Interviewer: The starting design is a nanobody, and its target is an AraC-type DNA-binding protein from Paenibacillus.

The target sequence is: MEIPYAEGINVESVSLYVGVNRTHFTKQFSKAYGITPVQYIQQLKMGEAKRLLAQTGYTLSEIASSIGFPDLFSFSKAFKKNMGVAPKQYRSQLISGQRESND

The starting nanobody is: QVQLQESGGGLVQAGGSLRLSCAASGNIFDLYIMGWYRQAPGKEREFVAAIPRKLPPLYADSVKGRFTISRDNAKNTVYLQMNSLKPEDTAVYYCASIILGYWGQGTQVTVSS

Co-folded model of the target and the binder:
Amino acid sequence: MEIPYAEGINVESVSLYVGVNRTHFTKQFSKAYGITPVQYIQQLKMGEAKRLLAQTGYTLSEIASSIGFPDLFSFSKAFKKNMGVAPKQYRSQLISGQRESND
Amino acid sequence: QVQLQESGGGLVQAGGSLRLSCAASGNIFDLYIMGWYRQAPGKEREFVAAIPRKLPPLYADSVKGRFTISRDNAKNTVYLQMNSLKPEDTAVYYCASIILGYWGQGTQVTVSS
């Protein structure tokens, strides 16, 4: 598939071209907001994952898909890196934490 | 898969206004930071404006005070209100998913003297 841009770039190559322009945007965004665009989106995805783990019965695979991860493994890895525990353990700890708060 | 479709371009006299629209579809996080870029003939594609879903918009210095980016999250549509247009604003305007590095087909804006 080709993108009809003036520079003759096809659809598959547009992300490289936009990537060059994203360096300038990344600097402007970081100056304005104190974090990079990637960090911002990662925080938002993890926040939504926490909400779904706490408030729904969705499976881990369903949660991964809903927030844009290609598979459960990539979601679990990212979640553990950001939260310190796997998503399954996080959901289990929410139940335990609720009981500990009542104590 | 993201789809972006720009509309609203055209010919306008200097000092005039146009409103561009971008209909988007895709995952909420892929569309979380949307924006507009533009490219004049023989020039690099340049940043115009961006709007995160829950943060204030960002603008290039050349358009501050004249252009307003907005979004309607219920319709997955991003707008660029362009006022006080100048001939140097003449370009193809592209809607973009900034996180994905993906943009649409573009819409031509021509500002005549």
């Amino acid at each position: 598939m080709e993108i009809p841009y003036a520079e003759g770039i096809n659809v598959e190559s547009v992300s490289l071209y936009v990537g060059v322009n994203r360096t300038h945007f990344t600097k402007q965004f970081s100056k304005a907001y104190g974090i990079t665009p990637v960090q911002y989106i990662q925080q938002l995805k993890m926040g939504e994952a926490k909400r779904l783990l706490a408030q729904t019965g969705y499976t881990l695979s369903e949660i991964a898909s809903s927030i844009g991860f290609p598979d459960l493994f990539s979601f679990s890895k990212a979640f553990k890196k950001n939260m310190g525990v796997a998503p399954k353990q996080y959901r289990s700890q929410l139940i335990s934490g609720q009981r500990e708060s009542n104590d | 898969q993201v789809q972006l479709q720009e509309s609203g371009g055209g010919l306008v006299q200097a000092g005039g206004s146009l409103r561009l629209s971008c209909a988007a579809s895709g995952n909420i996080f892929d569309l979380y930071i949307m924006g507009w870029y533009r490219q004049a003939p023989g020039k690099e594609r340049e940043f115009v404006a961006a709007i995160p879903r829950k943060l204030p918009p960002l603008y290039a210095d050349s358009v501050k005070g004249r252009f307003t980016i907005s979004r309607d999250n219920a319709k997955n549509t991003v707008y660029l209100q362009m006022n006080s247009l100048k001939p140097e604003d003449t370009a193809v305007y592209y809607c973009a998913s900034i996180i994905l590095g993906y943009w649409g087909q573009g819409t031509q804006v021509t500002v005549s003297s």

How does it sit on the target?

Designer: It has no placement that can be trusted. Every structure and outcome here is a computed prediction, untested by experiment. Residues are numbered consecutively along each chain, not by an antibody scheme. Each variant is built on and compared with the reference, meaning the best design so far.

Interviewer: What happens with P52W, in the binder's CDR2 loop?

Designer: It is predicted to be deleterious. Tryptophan adds bulk and removes proline's restraint on the backbone, but neither version settles convincingly on the target, so contacts cannot explain the loss. Pro52 stays.

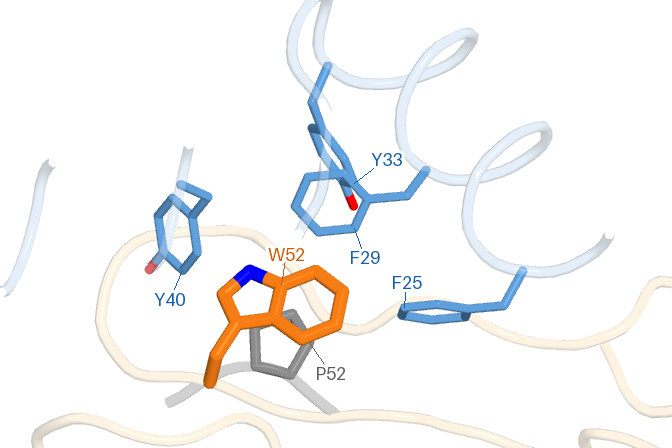
P52W, with the old side chain in gray, the new one in orange, and target Phe25, Phe29, Tyr33 and Tyr40 in blue. Throughout, dashed lines are the polar contacts of just the one model drawn; a bond that most other predictions lack is treated as absent in the text.

Interviewer: And I99R, in CDR3?

Designer: A predicted loss. A long, positively charged side chain replaces a hydrophobic one, and the binder's placement remains too uncertain to say what either touches.

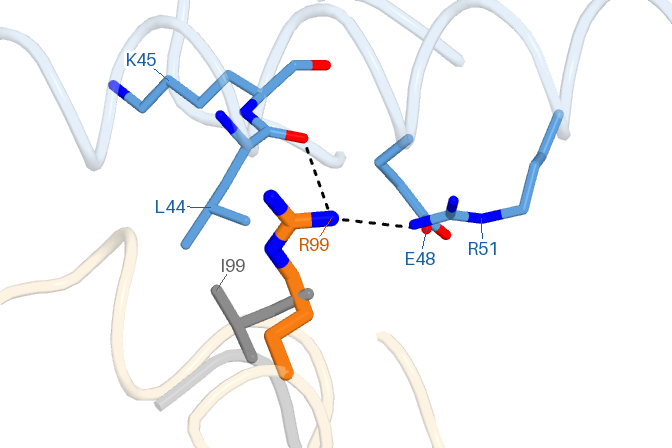
I99R, with the old binder laid onto the new pose, beside target Leu44, Lys45, Glu48 and Arg51.

Interviewer: What does P57I do in CDR2?

Designer: That is also predicted to be deleterious. Trading the proline ring for a branched hydrophobic side chain leaves the pose unresolved, and the starting design remains the reference.

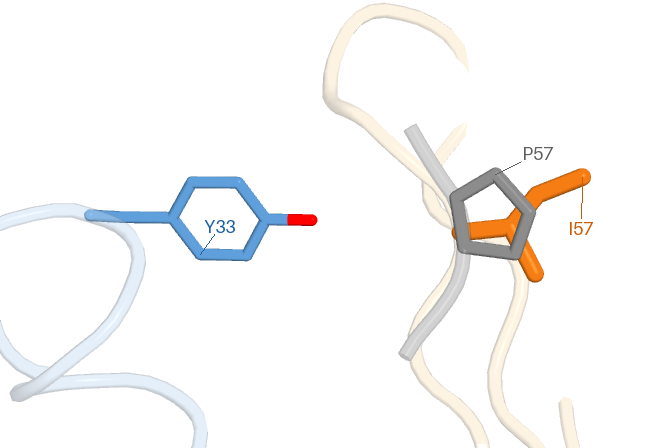
P57I, shown with target Tyr33.

Interviewer: What about I99V?

Designer: It is predicted to be beneficial and becomes the reference. The binder now takes a defined position, with its Val99 against Pro37 and Ile41 on a target helix. Valine keeps isoleucine's branched, nonpolar character but is one carbon smaller. Together with the arginine result, that suggests this hydrophobic patch suits a compact, uncharged partner.

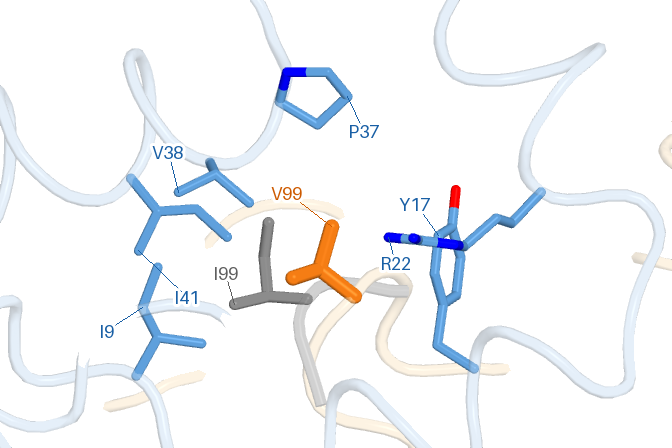
I99V among target Ile9, Tyr17, Arg22, Pro37, Val38 and Ile41.

Interviewer: How does M34L, in CDR1, fare?

Designer: It brings a large predicted loss. Binder Met34 has no consistent contact with the target, yet with leucine the pose becomes unreliable. Perhaps the flexible, unbranched methionine supports the loop from within the nanobody in a way leucine cannot. Met34 is kept.

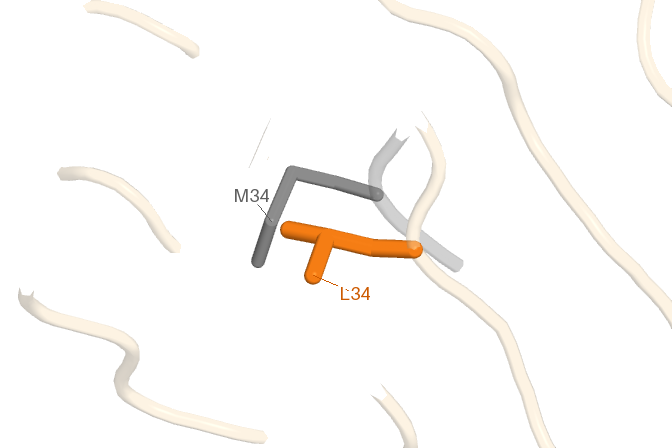
M34L, with no target residue near enough to be drawn.

Interviewer: And R53I, in CDR2?

Designer: Against this reference it is predicted to be deleterious. Binder Arg53 has a backbone hydrogen bond with target Tyr40, whereas the isoleucine variant cannot be placed with confidence. The side chain may influence how the loop presents its backbone in this setting.

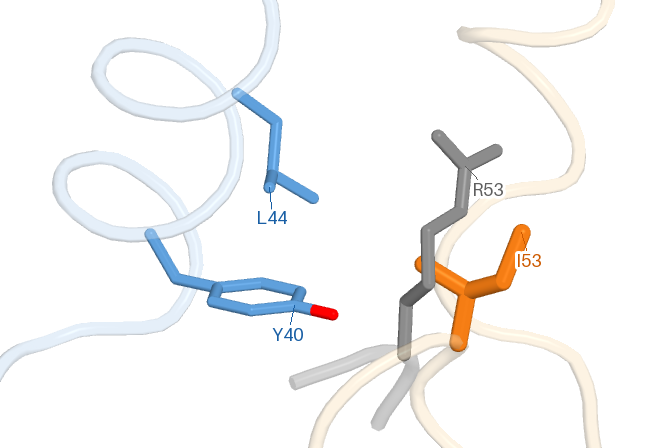
R53I beside target Tyr40 and Leu44.

Interviewer: What comes of K54D+L100N, which changes CDR2 and CDR3 together?

Designer: A predicted gain, and both replacements are carried forward. Binder Lys54 has a backbone hydrogen bond with target Tyr40 and rests against target Leu44, while the shorter, oppositely charged aspartate only grazes Tyr40. Binder Leu100 brushes target Ile9 and Ser13, and the polar asparagine has no lasting partner.

Elsewhere, binder Leu58 gains contact with target Tyr33, and binder Val99 forms a backbone hydrogen bond with target Arg22. The benefit may lie in how the loops settle, though neither replacement can be credited alone.

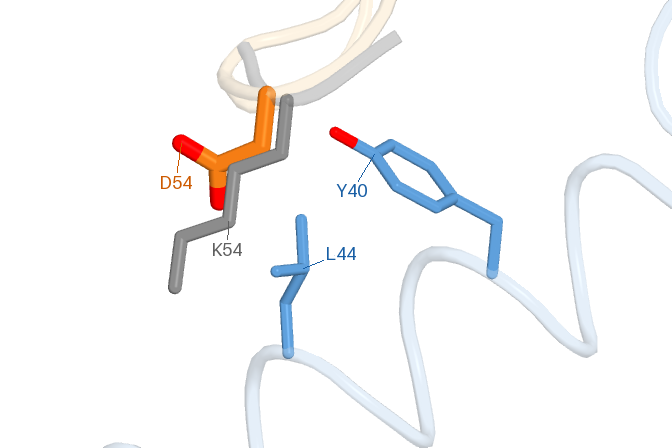
K54D beside target Tyr40 and Leu44.

Interviewer: From there, what does D54F do?

Designer: It is predicted to be strongly deleterious. In place of aspartate's light touch, phenylalanine gives a backbone hydrogen bond with target Tyr40 and lies against target Leu44, and binder Pro52 gains contact with target Phe29. These contacts do not explain the loss, which shows that added contact need not mean a better design.

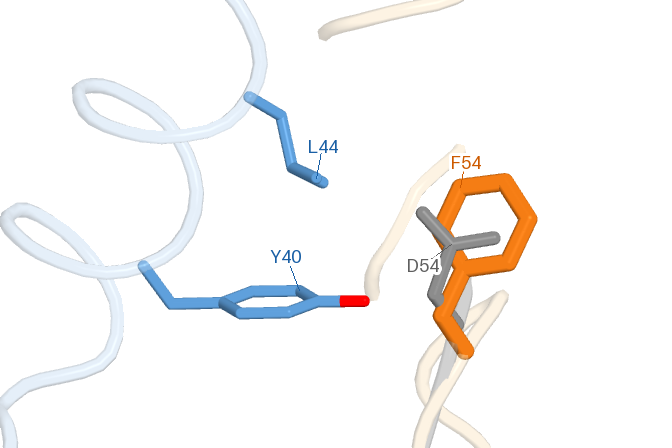
D54F, shown with target Tyr40 and Leu44.

Interviewer: What about D54K+V99I, which restores two starting residues?

Designer: The predicted loss is large. Binder Lys54 recovers its backbone hydrogen bond with target Tyr40 and its contact with target Leu44. Binder Ile99 keeps valine's backbone bond with target Arg22 and contact with Pro37, but touches target Phe25 instead of Val38. The result agrees with the earlier gains without showing how much each reversal costs.

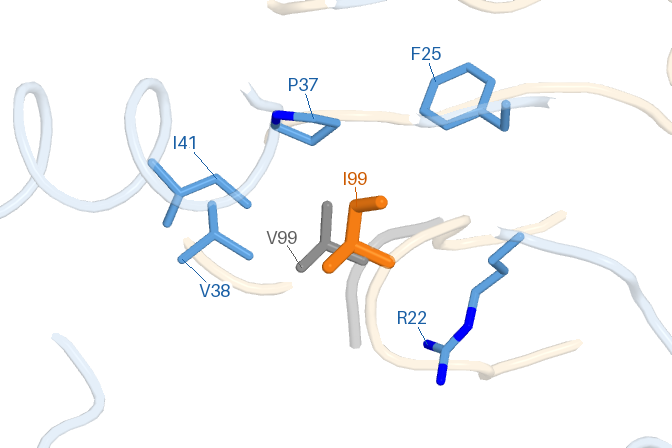
V99I among target Arg22, Phe25, Pro37, Val38 and Ile41.

Interviewer: And D54I by itself?

Designer: Again a large predicted loss. Aspartate's faint contact with target Tyr40 gives way to an uncertain pose for the whole binder. Both an aromatic and an aliphatic side chain fare badly here, despite the nonpolar target Leu44 nearby.

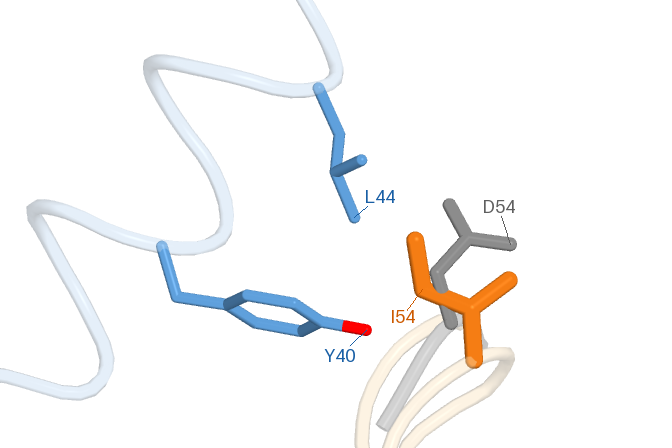
D54I next to target Tyr40 and Leu44.

Interviewer: How does D54R compare?

Designer: It too is predicted to be strongly deleterious, leaving no dependable pose to inspect. Arginine is polar, so avoiding hydrophobicity seems insufficient. Binder position 54 may favor a short polar side chain, a negative charge, or both. Asp54 stays.

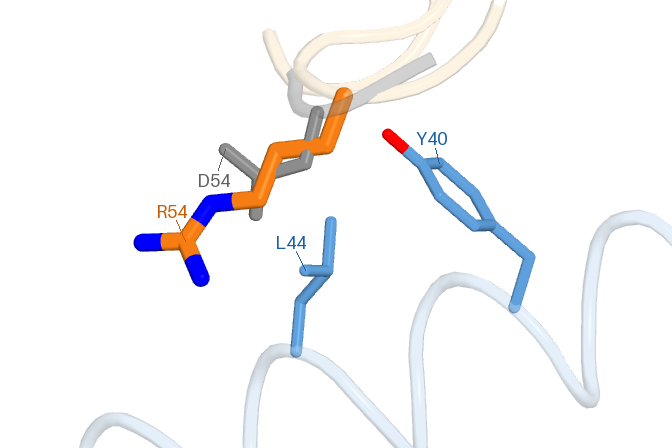
D54R next to target Tyr40 and Leu44.

Interviewer: What happens with I33Y+P56W, across CDR1 and CDR2?

Designer: The pair gives a large predicted loss. In the reference, binder Ile33 nestles among target Phe25, Phe29, Pro37, Tyr40 and Ile41, while binder Pro56 lies against target Tyr33 and has a backbone hydrogen bond with it. With the two large aromatics, the placement becomes doubtful. Tyrosine may overfill the hydrophobic cluster, or tryptophan may disturb the loop, but the effects cannot be separated.

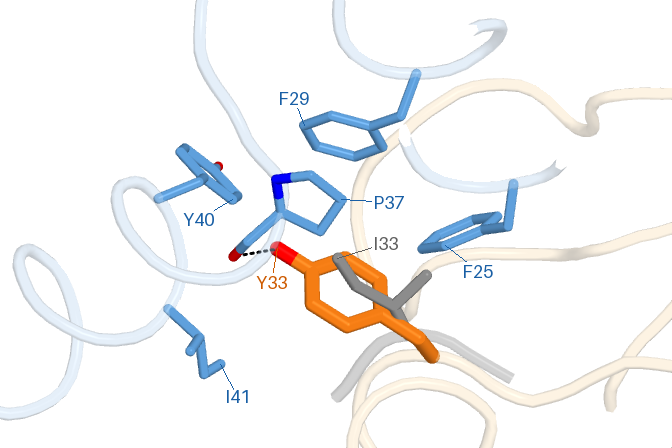
I33Y among target Phe25, Phe29, Pro37, Tyr40 and Ile41.

Interviewer: What does R53I do on the current reference?

Designer: Here it is predicted to be strongly beneficial, and it is carried forward. In this background binder Arg53 has no persistent target contact, and isoleucine lightly touches target Tyr40 and Leu44. Over in CDR1, the binder's own Phe29 trades contact with target Glu48 for Gly68.

The same replacement is a predicted loss before K54D+L100N, when Arg53 still has its backbone hydrogen bond. Plausibly there is now less to disrupt, and a nonpolar side chain suits those neighbors, although such modest contact changes hardly account for the size of the gain. A replacement's value can depend on the sequence around it.

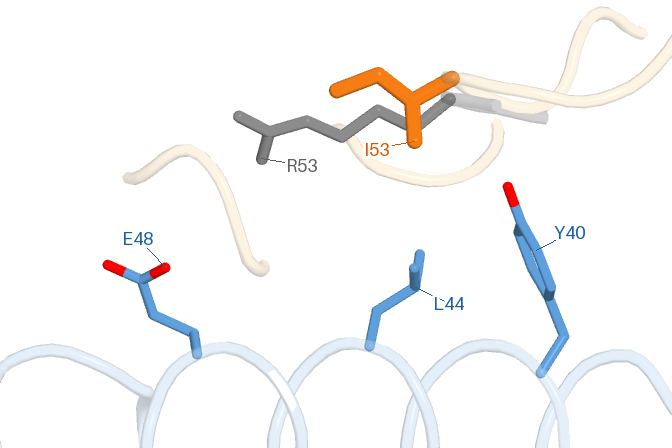
R53I, shown with target Tyr40, Leu44 and Glu48.

Interviewer: And A50V+D54S, both in CDR2?

Designer: That variant is predicted to be deleterious. Valine meets target Phe25 just as alanine does. In this reference binder Asp54 hydrogen bonds with target Tyr40 through both backbone and side chain, and serine preserves that. Elsewhere, binder Phe47 loses target Gln28, and binder Leu58 moves from target Phe29 to Ala32. Valine's extra bulk or the missing charge could be responsible, and neither replacement is kept.

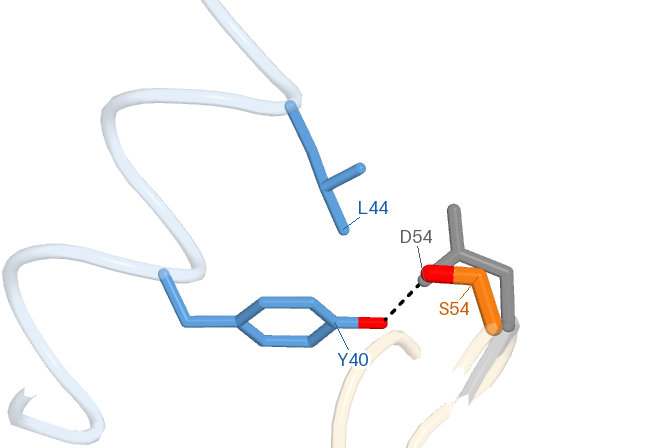
D54S beside target Tyr40 and Leu44.

Interviewer: What about the adjacent pair I53P+D54F?

Designer: A large predicted loss. Binder Pro53 has a backbone hydrogen bond with target Tyr40, and both new residues lean on target Leu44, but position 54 gives up its hydrogen bonds. The pose shifts, so that binder Tyr37 meets target Asn21 while binder Phe29 leaves target Ser66, Ile67 and Gly68. Local packing seems to come at the expense of the CDR1 contacts. D54F is unfavorable alone in an earlier background, but proline's share is unknown.

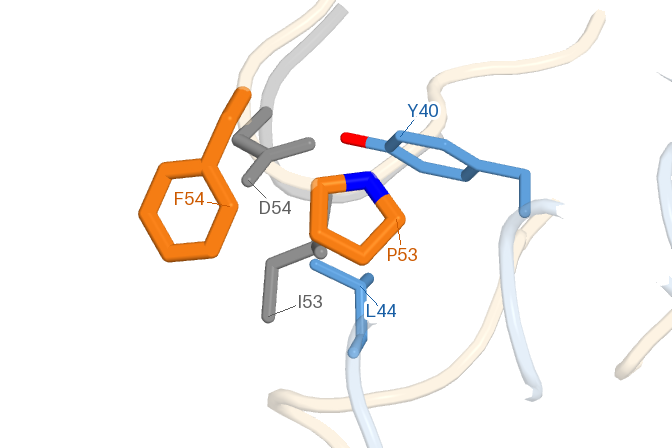
I53P+D54F beside target Tyr40 and Leu44.

Interviewer: How does Y32D, in CDR1, turn out?

Designer: It is predicted to be deleterious. Binder Tyr32 lies against target Ile41 and Leu44, which aspartate scarcely reaches. A small charged group is probably a poor substitute for a broad ring over these nonpolar side chains. Binder Leu31 gains target Ile67, and binder Ile53 gains a backbone hydrogen bond with target Tyr40, but binder Phe29 again loses target Ser66, Ile67 and Gly68. Tyr32 stays.

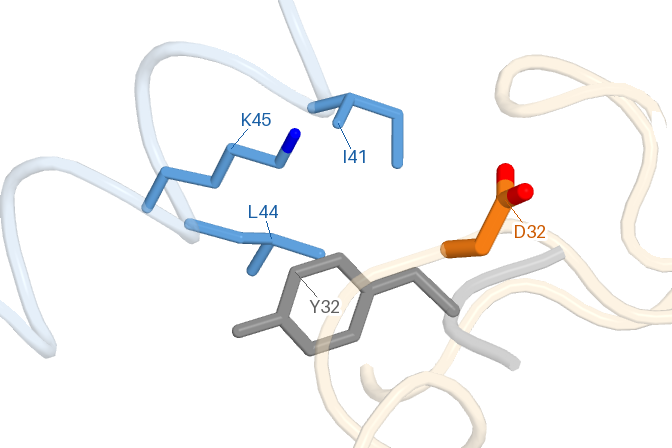
Y32D near target Ile41, Leu44 and Lys45.

Interviewer: And L58Y, in CDR2?

Designer: The result is a predicted loss. Binder Leu58 rests on target Phe29, whereas tyrosine contacts target Gln28 and hydrogen bonds with it. Binder Phe47 loses its own contact with that glutamine, and binder Val99 loses target Pro37. The new polar bond apparently does not repay the packing given up, so leucine remains.

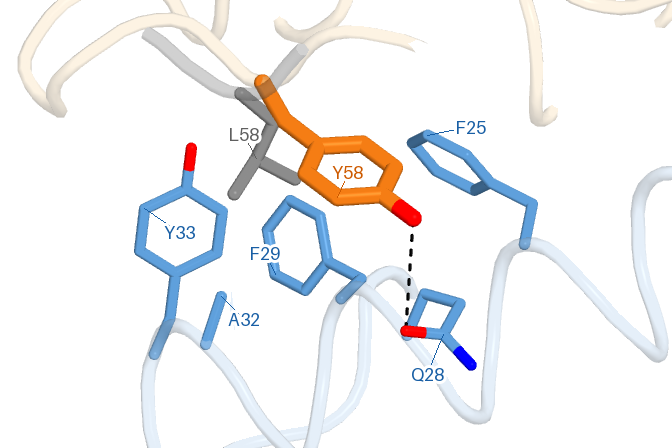
L58Y among target Phe25, Gln28, Phe29, Ala32 and Tyr33.

Interviewer: Which design is best overall?

Designer: The one carrying R53I+K54D+I99V+L100N. It represents a large predicted gain over the start, with a confidently modelled interface.

Its sequence is: QVQLQESGGGLVQAGGSLRLSCAASGNIFDLYIMGWYRQAPGKEREFVAAIPIDLPPLYADSVKGRFTISRDNAKNTVYLQMNSLKPEDTAVYYCASIVNGYWGQGTQVTVSS

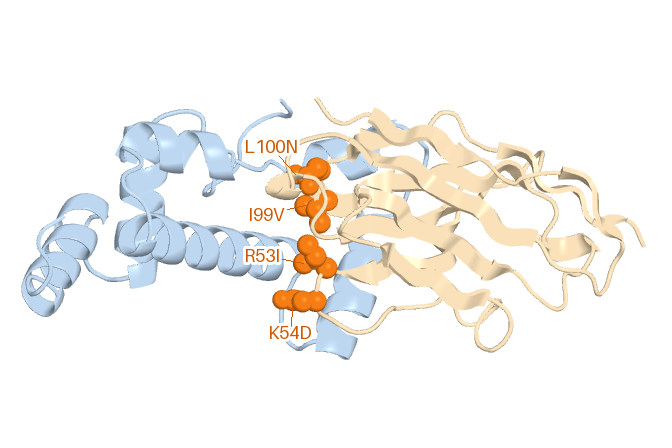
The whole final complex, with the target in pale blue, the binder in pale orange and the side chains that differ from the start as orange spheres.

Interviewer: What does this target want from a binder?

Designer: The predictions favor closely fitted hydrophobic cover for its helices. Binder Ile33 sits among target Phe29, Pro37, Tyr40 and Ile41, with a compact Val99 on target Pro37 and Ile41 and an aromatic Tyr32 over target Ile41 and Leu44. Binder Leu58 covers target Phe29, while binder Phe47, Ala50 and Ile98 gather around target Phe25. Further out, binder Phe29 reaches target Lys45 and Ser66 through Gly68, and framework Trp103 meets target Tyr17 and Val18. Several of these positions are never varied alone, so their ideal side chains remain open.

In CDR2, binder Pro52 and Leu55 lie against target Tyr33 and Tyr40, and binder Pro56 and Tyr59 have backbone hydrogen bonds with target Tyr33 and Gln28, respectively. The predictions favor a short, acidic Asp54 bonded to target Tyr40, with isoleucine at binder position 53 once Asp54 and Asn100 are present.

On the binder, they disfavor hydrophobic or long, positive side chains at 54, arginine at 99, aspartate at 32, tyrosine at 58, and large aromatics at 33 and 56 together. They also favor keeping the CDR2 prolines and Met34, which may hold the loops in the shape this surface accepts.